Substitutions in a nanobody against an Asgard MoaD/ThiS family protein

The target was a MoaD/ThiS family protein from the Asgard group.

Target sequence: MKVTFSFKGSIFGQKEDLEFNFKEQTTVLEAFRLLIQEIPSLKPLIFEGENSLRSDILVMVNQTDVIAMGLLDSPLKEGQEITVLPLAHGGG

Starting nanobody, numbered sequentially along the chain: QVQLQESGGGLVQPGGSLRLSCAASGSISSLLAVGWYRQPPGKQREWVATILRSGEIYYADSVKGRFAISRDNAKNTVYLQMNDLKPEDTAVYYCNARKGYPISWGQGTQVTVSS

A model of the two together, with the target as the first chain:
């Protein structure tokens, strides 16, 4: 199944959307684990622990805030977009 | 941990306006973000708008141009001005606050748009 990552903010270093093909039943958290295997520099920007994402980012699957709703173990679906937005940034 | 209380919900006719308030028990100037969410009847809670500590603002596409988020740091309150309301805006509206874990949620305020 095809899923797109969209990073909002230069801190992530991604100028374009990233498309991945995941197995059926791949969860949001598993998708991020596979992502950081491909792009290890994202790990400290996304994860704060092995099984937890940072609280200073917004992660949307469509319109669902999966961090705020506690839905990281939810399976992804074909064609979904995962949007990542930083909530904190350095001075002005 | 900050405590949040939403207010300003009610019954309104289509095309009408409401202003929701999210009052915090402490300083909102130290929070990373305050967001508005809504849960329509029989649906899961969906994101509506977020205001960052920097003042940057983001909206869901379904409300862009009709809703306006703002904040008053002196009153420790974040607002959601809702204009041109439609029946599909009917939901319980929640605010949340992010500083770290856990994420703080309010109790919700009901908005009903009906003729």
């Amino acid at each position: 199944m095809k899923v797109t990552f969209s990073f909002k903010g230069s801190i992530f270093g991604q100028k374009e959307d990233l498309e991945f093909n995941f197995k059926e039943q791949t969860t949001v958290l598993e998708a991020f684990r596979l992502l950081i295997q491909e792009i290890p520099s994202l790990k400290p920007l996304i994860f704060e622990g092995e099984n937890s994402l940072r609280s200073d980012i917004l992660v949307m699957v469509n319109q669902t805030d999966v961090i705020a709703m506690g839905l990281l173990d939810s399976p992804l679906k074909e064609g979904q977009e995962i949007t990542v937005l930083p909530l904190a940034h350095g001075g002005g | 941990q900050v405590q949040l209380q939403e207010s300003g919900g009610g019954l309104v006719q289509p095309g009408g306006s409401l202003r929701l308030s999210c009052a915090a028990s402490g300083s909102i100037s130290s929070l990373l973000a305050v967001g508005w969410y809504r849960q329509p009847p029989g649906k899961q809670r969906e994101w509506v708008a977020t205001i960052l500590r920097s003042g940057e603002i983001y909206y869901a596409d379904s409300v862009k141009g009709r809703f306006a988020i703002s904040r008053d740091n002196a009153k420790n309150t974040v607002y959601l001005q809702m204009n041109d309301l439609k029946p599909e805006d009917t939901a319980v509206y929640y605010c949340n606050a992010r500083k770290g874990y856990p994420i703080s949620w309010g109790q919700g305020t009901q908005v009903t748009v009906s003729s």

Nothing was measured at the bench; all structures and effects on binding were computed predictions.

Step 1 changed the binder's glycine 100 to asparagine and tyrosine 101 to histidine, both in CDR3. Gly100 had grazed target Ser55, while Tyr101 had rested against target Glu48, Arg54, Ser55 and Ile67 and hydrogen-bonded to the Leu53 backbone. Predicted binding with this pair worsened, and the starting design remained the template for further substitutions. The variant could not be placed reliably on the target, so neither change could be singled out.

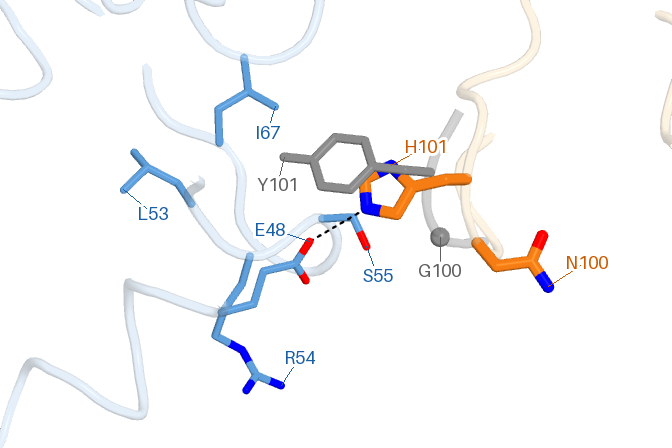
Glycine 100 to asparagine and tyrosine 101 to histidine, with old side chains gray, new ones orange, and target Glu48, Leu53, Arg54, Ser55 and Ile67 blue. In every panel, a dashed line is a polar contact in that particular model; the text counts only contacts that most of the models share.

Step 2 changed glycine 100 to lysine and proline 102 to leucine. Gly100 had brushed target Ser55, and Pro102 had made no consistent contact. With these substitutions, the binder's modelled hold on the target tightened, and the variant became the template. Neither new side chain added a contact. Binder Tyr101 traded its packing against target Glu48 and its bond to Leu53 for a hydrogen bond to Glu48, and binder Glu56 lost its bond to target His89. Replacing glycine and proline may have helped indirectly by reshaping the loop.

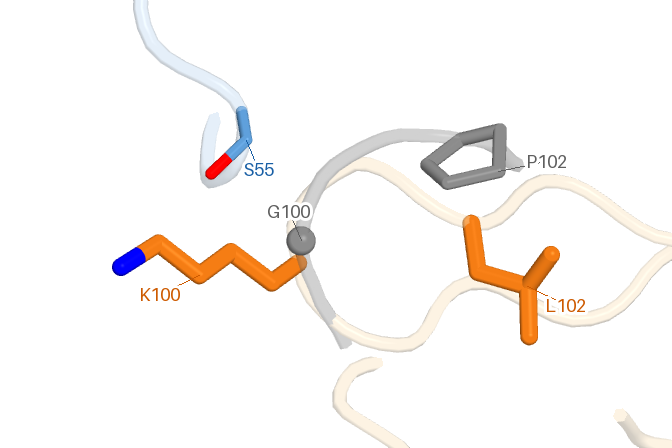
Glycine 100 to lysine and proline 102 to leucine, with target Ser55.

Step 3 changed glutamate 56 to glycine in CDR2, where the glutamate now had no regular partner on the target. In this binder, the substitution boosted predicted binding and was carried forward. Gly56 only skimmed target Gly91, but binder Leu32 and Leu52 gained packing against target Leu87 and Gly90, respectively, and binder Tyr58 hydrogen-bonded to the target's Pro86 backbone. Removing an unpaired charged side chain probably let the target's C-terminal tail settle closer.

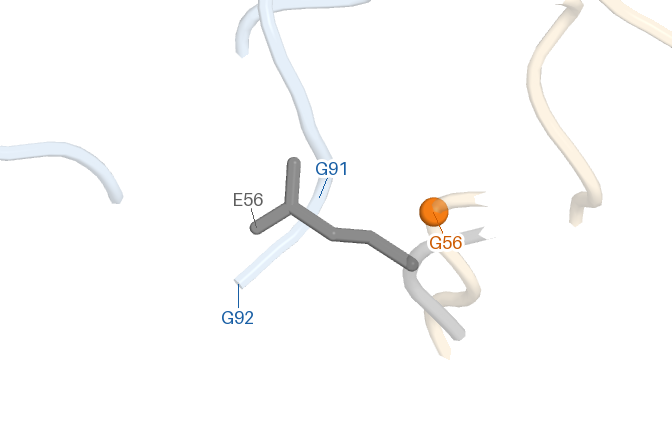
Glutamate 56 to glycine, with target Gly91 and Gly92.

Step 4 changed serine 54 to valine in CDR2 and tyrosine 101 to phenylalanine. In this template, Ser54 had lightly touched target Gly90 and Gly91, and Tyr101 had only grazed Ser55. In the double variant, the computed interaction was greatly weakened. Val54 brushed target Leu87 and His89, and Phe101 brushed Glu48 and Ser55. The binder lost its recent contacts with Gly90 and the Pro86 backbone, and its Arg98 left target Ile67. Either missing hydroxyl could have contributed, and the pair was dropped.

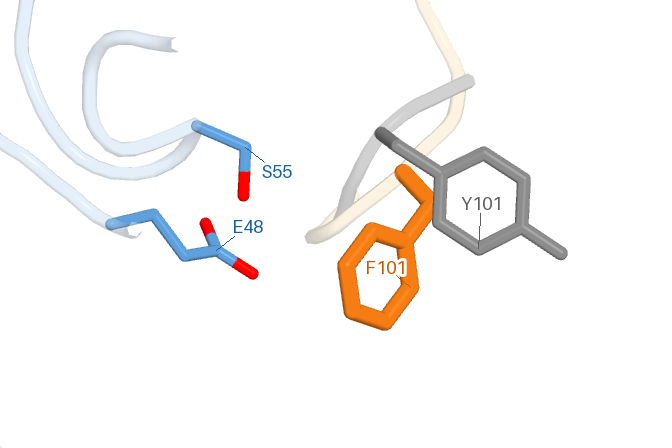
Tyrosine 101 to phenylalanine, with target Glu48 and Ser55.

Step 5 changed tyrosine 101 to phenylalanine alone, starting from the same light contact with target Ser55. In the presence of phenylalanine, predicted binding appeared diminished, so tyrosine stayed. The new ring lay against target Glu48 and Ser55. Binder Arg98 bonded to the Ser55 backbone, giving up its salt bridge to target Asp65 and its contact with Ile67. A ring with no polar group seemed a poorer match for this polar patch.

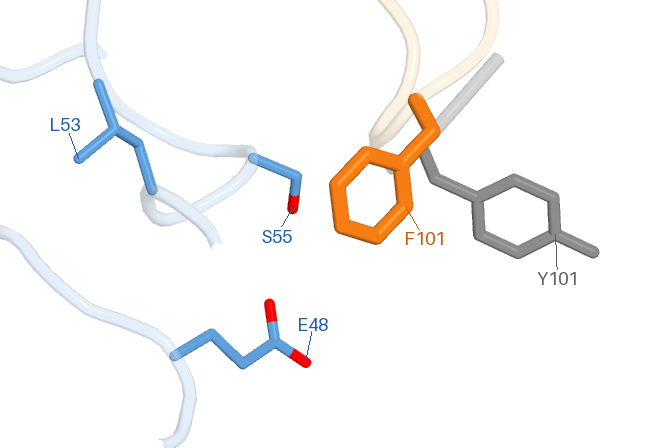
Tyrosine 101 to phenylalanine, with target Glu48, Leu53 and Ser55.

Step 6 changed threonine 50 to serine in CDR2. The threonine had just reached target Leu58 and Leu87. Modelled binding with serine worsened, and the template stood. Ser50 kept only the faint contact with Leu58, suggesting that threonine's methyl group helped fill the hydrophobic space beside these leucines.

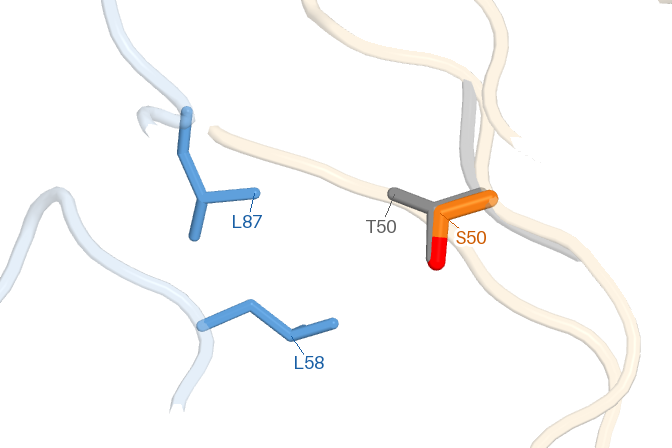
Threonine 50 to serine, with target Leu58 and Leu87.

Step 7 changed lysine 100 to tyrosine, at a position in marginal contact with target Ser55. With tyrosine, the binder's predicted hold loosened, and lysine was retained. Tyr100 pressed against Ser55, and binder Trp47 gained a backbone hydrogen bond to target Gln63. However, binder Arg98 again left target Asp65 and Ile67 for the Ser55 backbone. That loss may have outweighed the added contacts.

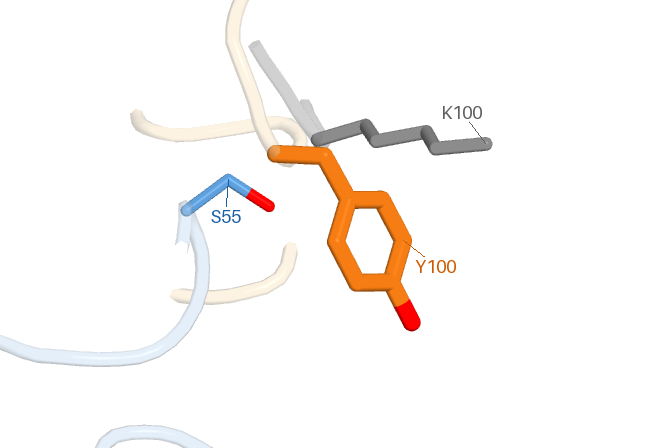
Lysine 100 to tyrosine, with target Ser55.

Step 8 changed leucine 52 to alanine in CDR2. The leucine had sat against target Leu87 and Gly90. In this binder, alanine boosted computed binding, and the variant became the template. Ala52 still met Leu87, while binder Thr50 now packed against target Leu58 and binder Ser54 hydrogen-bonded to the Leu87 backbone. The smaller side chain likely allowed its neighbours a closer approach.

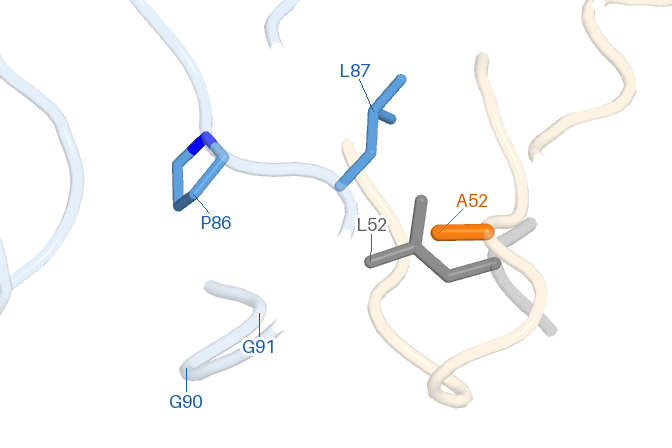
Leucine 52 to alanine, with target Pro86, Leu87, Gly90 and Gly91.

Step 9 changed alanine 52 back to leucine and, in CDR3, isoleucine 103 to tyrosine. Ala52 had contacted target Leu87, and Ile103 the target's helical Ile67 and Ala68. In this variant, the predicted interaction was much weakened, and neither change was kept. Both new residues met the same partners, but the Thr50 and Ser54 contacts from step 8 disappeared. Binder Arg98 exchanged its salt bridge for contacts with target Ser55 and Leu87. Renewed bulk at 52 plausibly explained part of the loss; the tyrosine's share was unresolved.

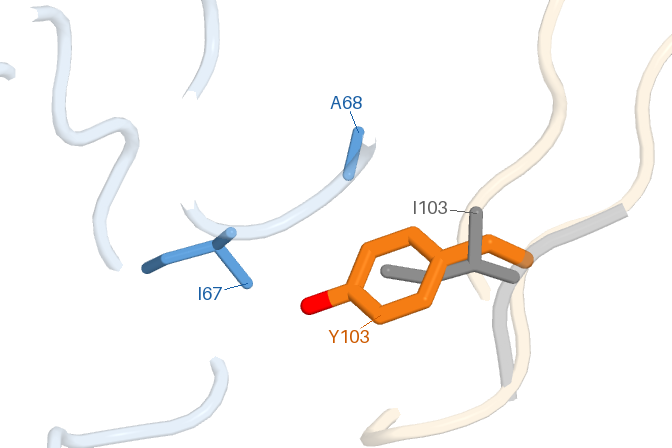
Isoleucine 103 to tyrosine, with target Ile67 and Ala68.

Step 10 changed alanine 52 to valine and leucine 102 to alanine. Ala52 had rested on target Leu87, whereas Leu102 had no lasting contact. In the presence of both, modelled binding appeared diminished, leaving the template unchanged. Val52 still reached Leu87, but the binder's Ser54 hydrogen bond and Arg98 salt bridge were lost. Branching at 52 may have pushed the tail away, although an effect of Ala102 on loop shape was also possible.

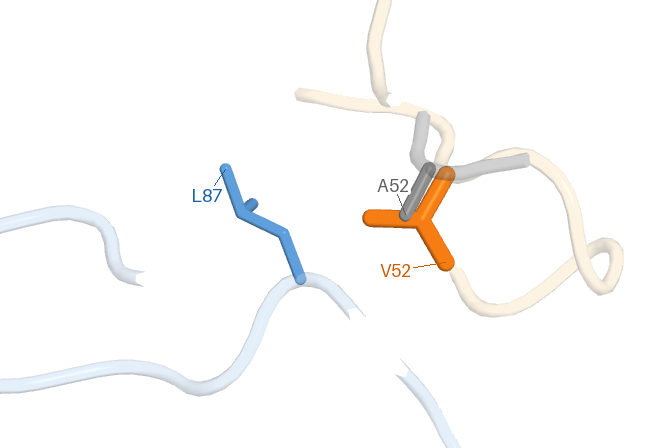
Alanine 52 to valine, with target Leu87.

Step 11 changed tyrosine 58 to isoleucine in CDR2 and tyrosine 101 to glutamine. Tyr58 had covered target Leu85, Pro86 and Gly91 and bonded to the Pro86 backbone. Tyr101, in this template, had hydrogen-bonded to target Glu48 and lain against Ser55. Predicted binding with the pair worsened sharply, and it was discarded. No dependable bound arrangement emerged. Removing rings from two parts of the interface at once may have left too little to anchor the binder.

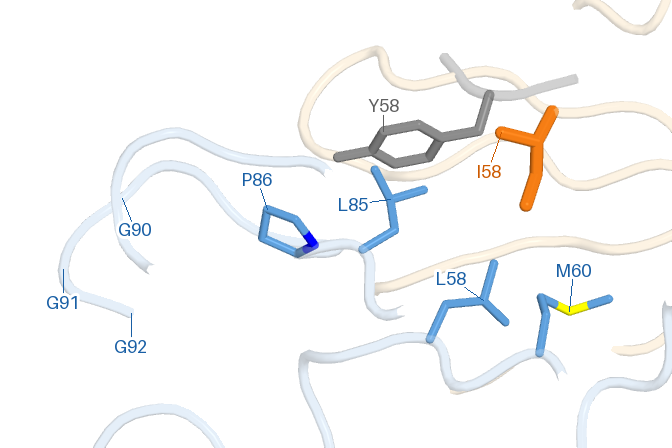
Tyrosine 58 to isoleucine, with target residues including Leu85, Pro86 and Gly91.

Step 12 changed lysine 100 back to glycine. The lysine had only skimmed target Ser55. With glycine, the binder's computed hold was essentially unchanged, and the template kept lysine. Gly100 made the same glancing contact. The lysine side chain therefore seemed dispensable, hinting that Leu102 had mattered more in step 2, though that substitution was never tested alone.

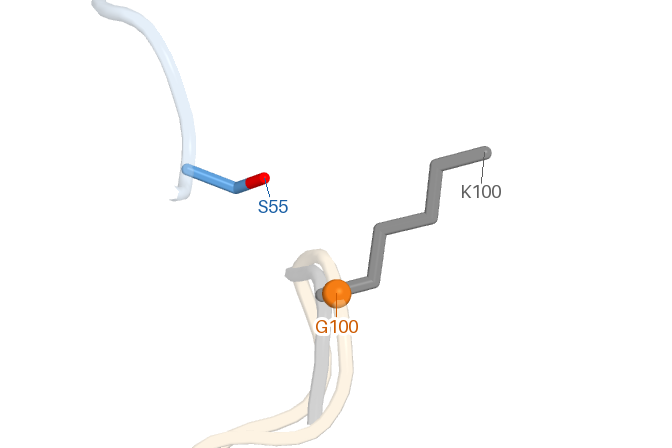
Lysine 100 to glycine, with target Ser55.

Step 13 changed tyrosine 58 to glycine, at the position contacting target Leu85, Pro86 and Gly91. In this binder, glycine greatly reduced predicted binding and was not adopted. The modelled complex was too uncertain for contacts to be read. As a single substitution, it pointed to Tyr58 as an anchor, probably through both ring packing and the hydrogen bond to the target backbone.

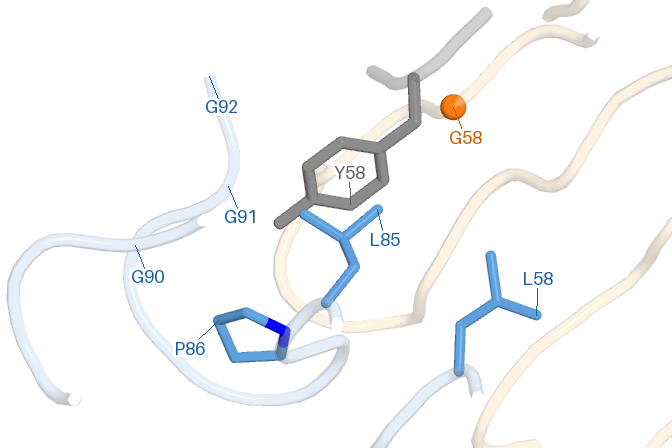
Tyrosine 58 to glycine, with target residues including Leu58, Leu85, Pro86 and Gly91.

Step 14 changed the binder's isoleucine 57 to leucine, at a CDR2 position without persistent target contact. In the leucine variant, the predicted interaction was broadly preserved, and the template stayed as it was. Leu57 found no partner either, so this conservative exchange presumably left the binding surface undisturbed.

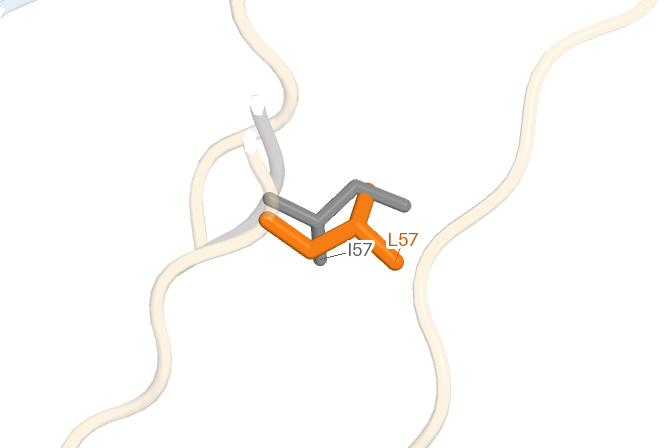
Isoleucine 57 to leucine in the binder, with no target residue near enough to draw.

Step 15 changed tyrosine 101 to histidine alone. The tyrosine had bonded to target Glu48 and leaned on Ser55. In the presence of histidine, modelled binding appeared largely unaffected, and the template kept tyrosine. His101 reproduced both contacts, likely because its ring, unlike phenylalanine's, can donate a hydrogen bond. This cast suspicion on Asn100 in step 1, although the template had changed since then.

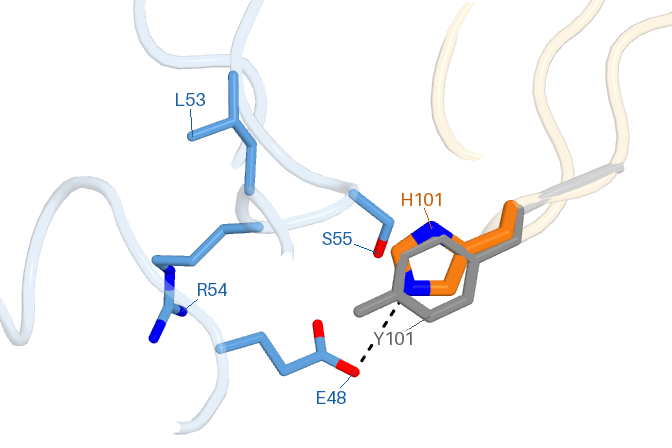
Tyrosine 101 to histidine, with target Glu48, Leu53, Arg54 and Ser55.

Step 16 changed threonine 50 to aspartate and alanine 52 to serine. The old residues had fitted against target Leu58 and Leu87, respectively. Predicted binding with these substitutions worsened markedly, and they were set aside. The binder had no well-defined placement on the target. Burying a charge and a hydroxyl against leucines was probably costly, but their effects were not separated.

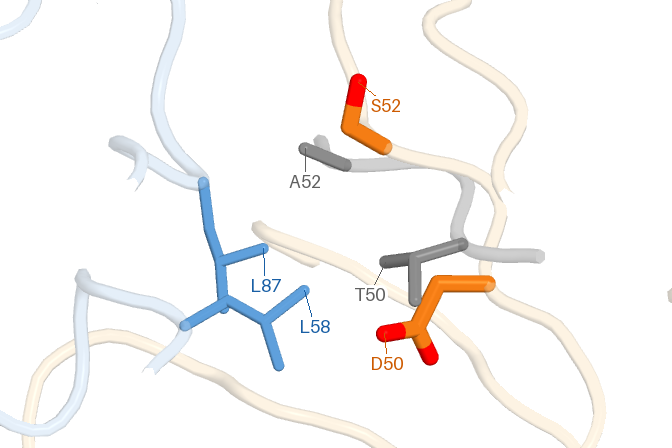
Threonine 50 to aspartate and alanine 52 to serine, with target Leu58 and Leu87.

The best design was the template from step 8, carrying leucine 52 to alanine, glutamate 56 to glycine, glycine 100 to lysine and proline 102 to leucine. It was predicted to bind far better than the start, with a confidently modelled interface.

Final sequence: QVQLQESGGGLVQPGGSLRLSCAASGSISSLLAVGWYRQPPGKQREWVATIARSGGIYYADSVKGRFAISRDNAKNTVYLQMNDLKPEDTAVYYCNARKKYLISWGQGTQVTVSS

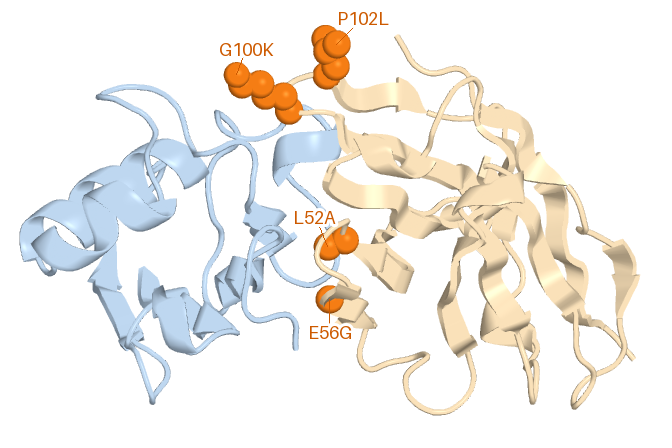
The final complex, with the target pale blue, the binder pale orange and side chains differing from the start as orange spheres.

Overall, the predictions favored a compact CDR2 against target Leu58 and the stretch from Leu85 to Gly91. That meant tyrosine at 58 as an anchor, threonine at 50, a small nonpolar residue at 52, and glycine rather than glutamate at 56, with Ser54 reaching the target backbone. In CDR3 they favored a hydrogen-bonding ring at 101, tyrosine or histidine, facing target Glu48, and Arg98 paired with target Asp65, a salt bridge whose loss repeatedly accompanied poorer outcomes. Position 100 accepted lysine or glycine, and Leu102 may have helped through loop shape.

The rest of the modelled interface was not probed by single substitutions. Binder Leu32 and Ala33 met target Leu87, while Ile103, Trp105 and Arg45 covered the target's helical residues 67 to 69. Framework Tyr37, Gln44 and Trp47 hydrogen-bonded to target Asp65, Thr64 and Gln63, respectively. The predictions argued against removing the ring at 58, and against serine at 50, tyrosine at 100 and phenylalanine at 101. They also disfavored bulk at 52 and, on the evidence of one paired substitution, added charge and polarity facing the target's leucines.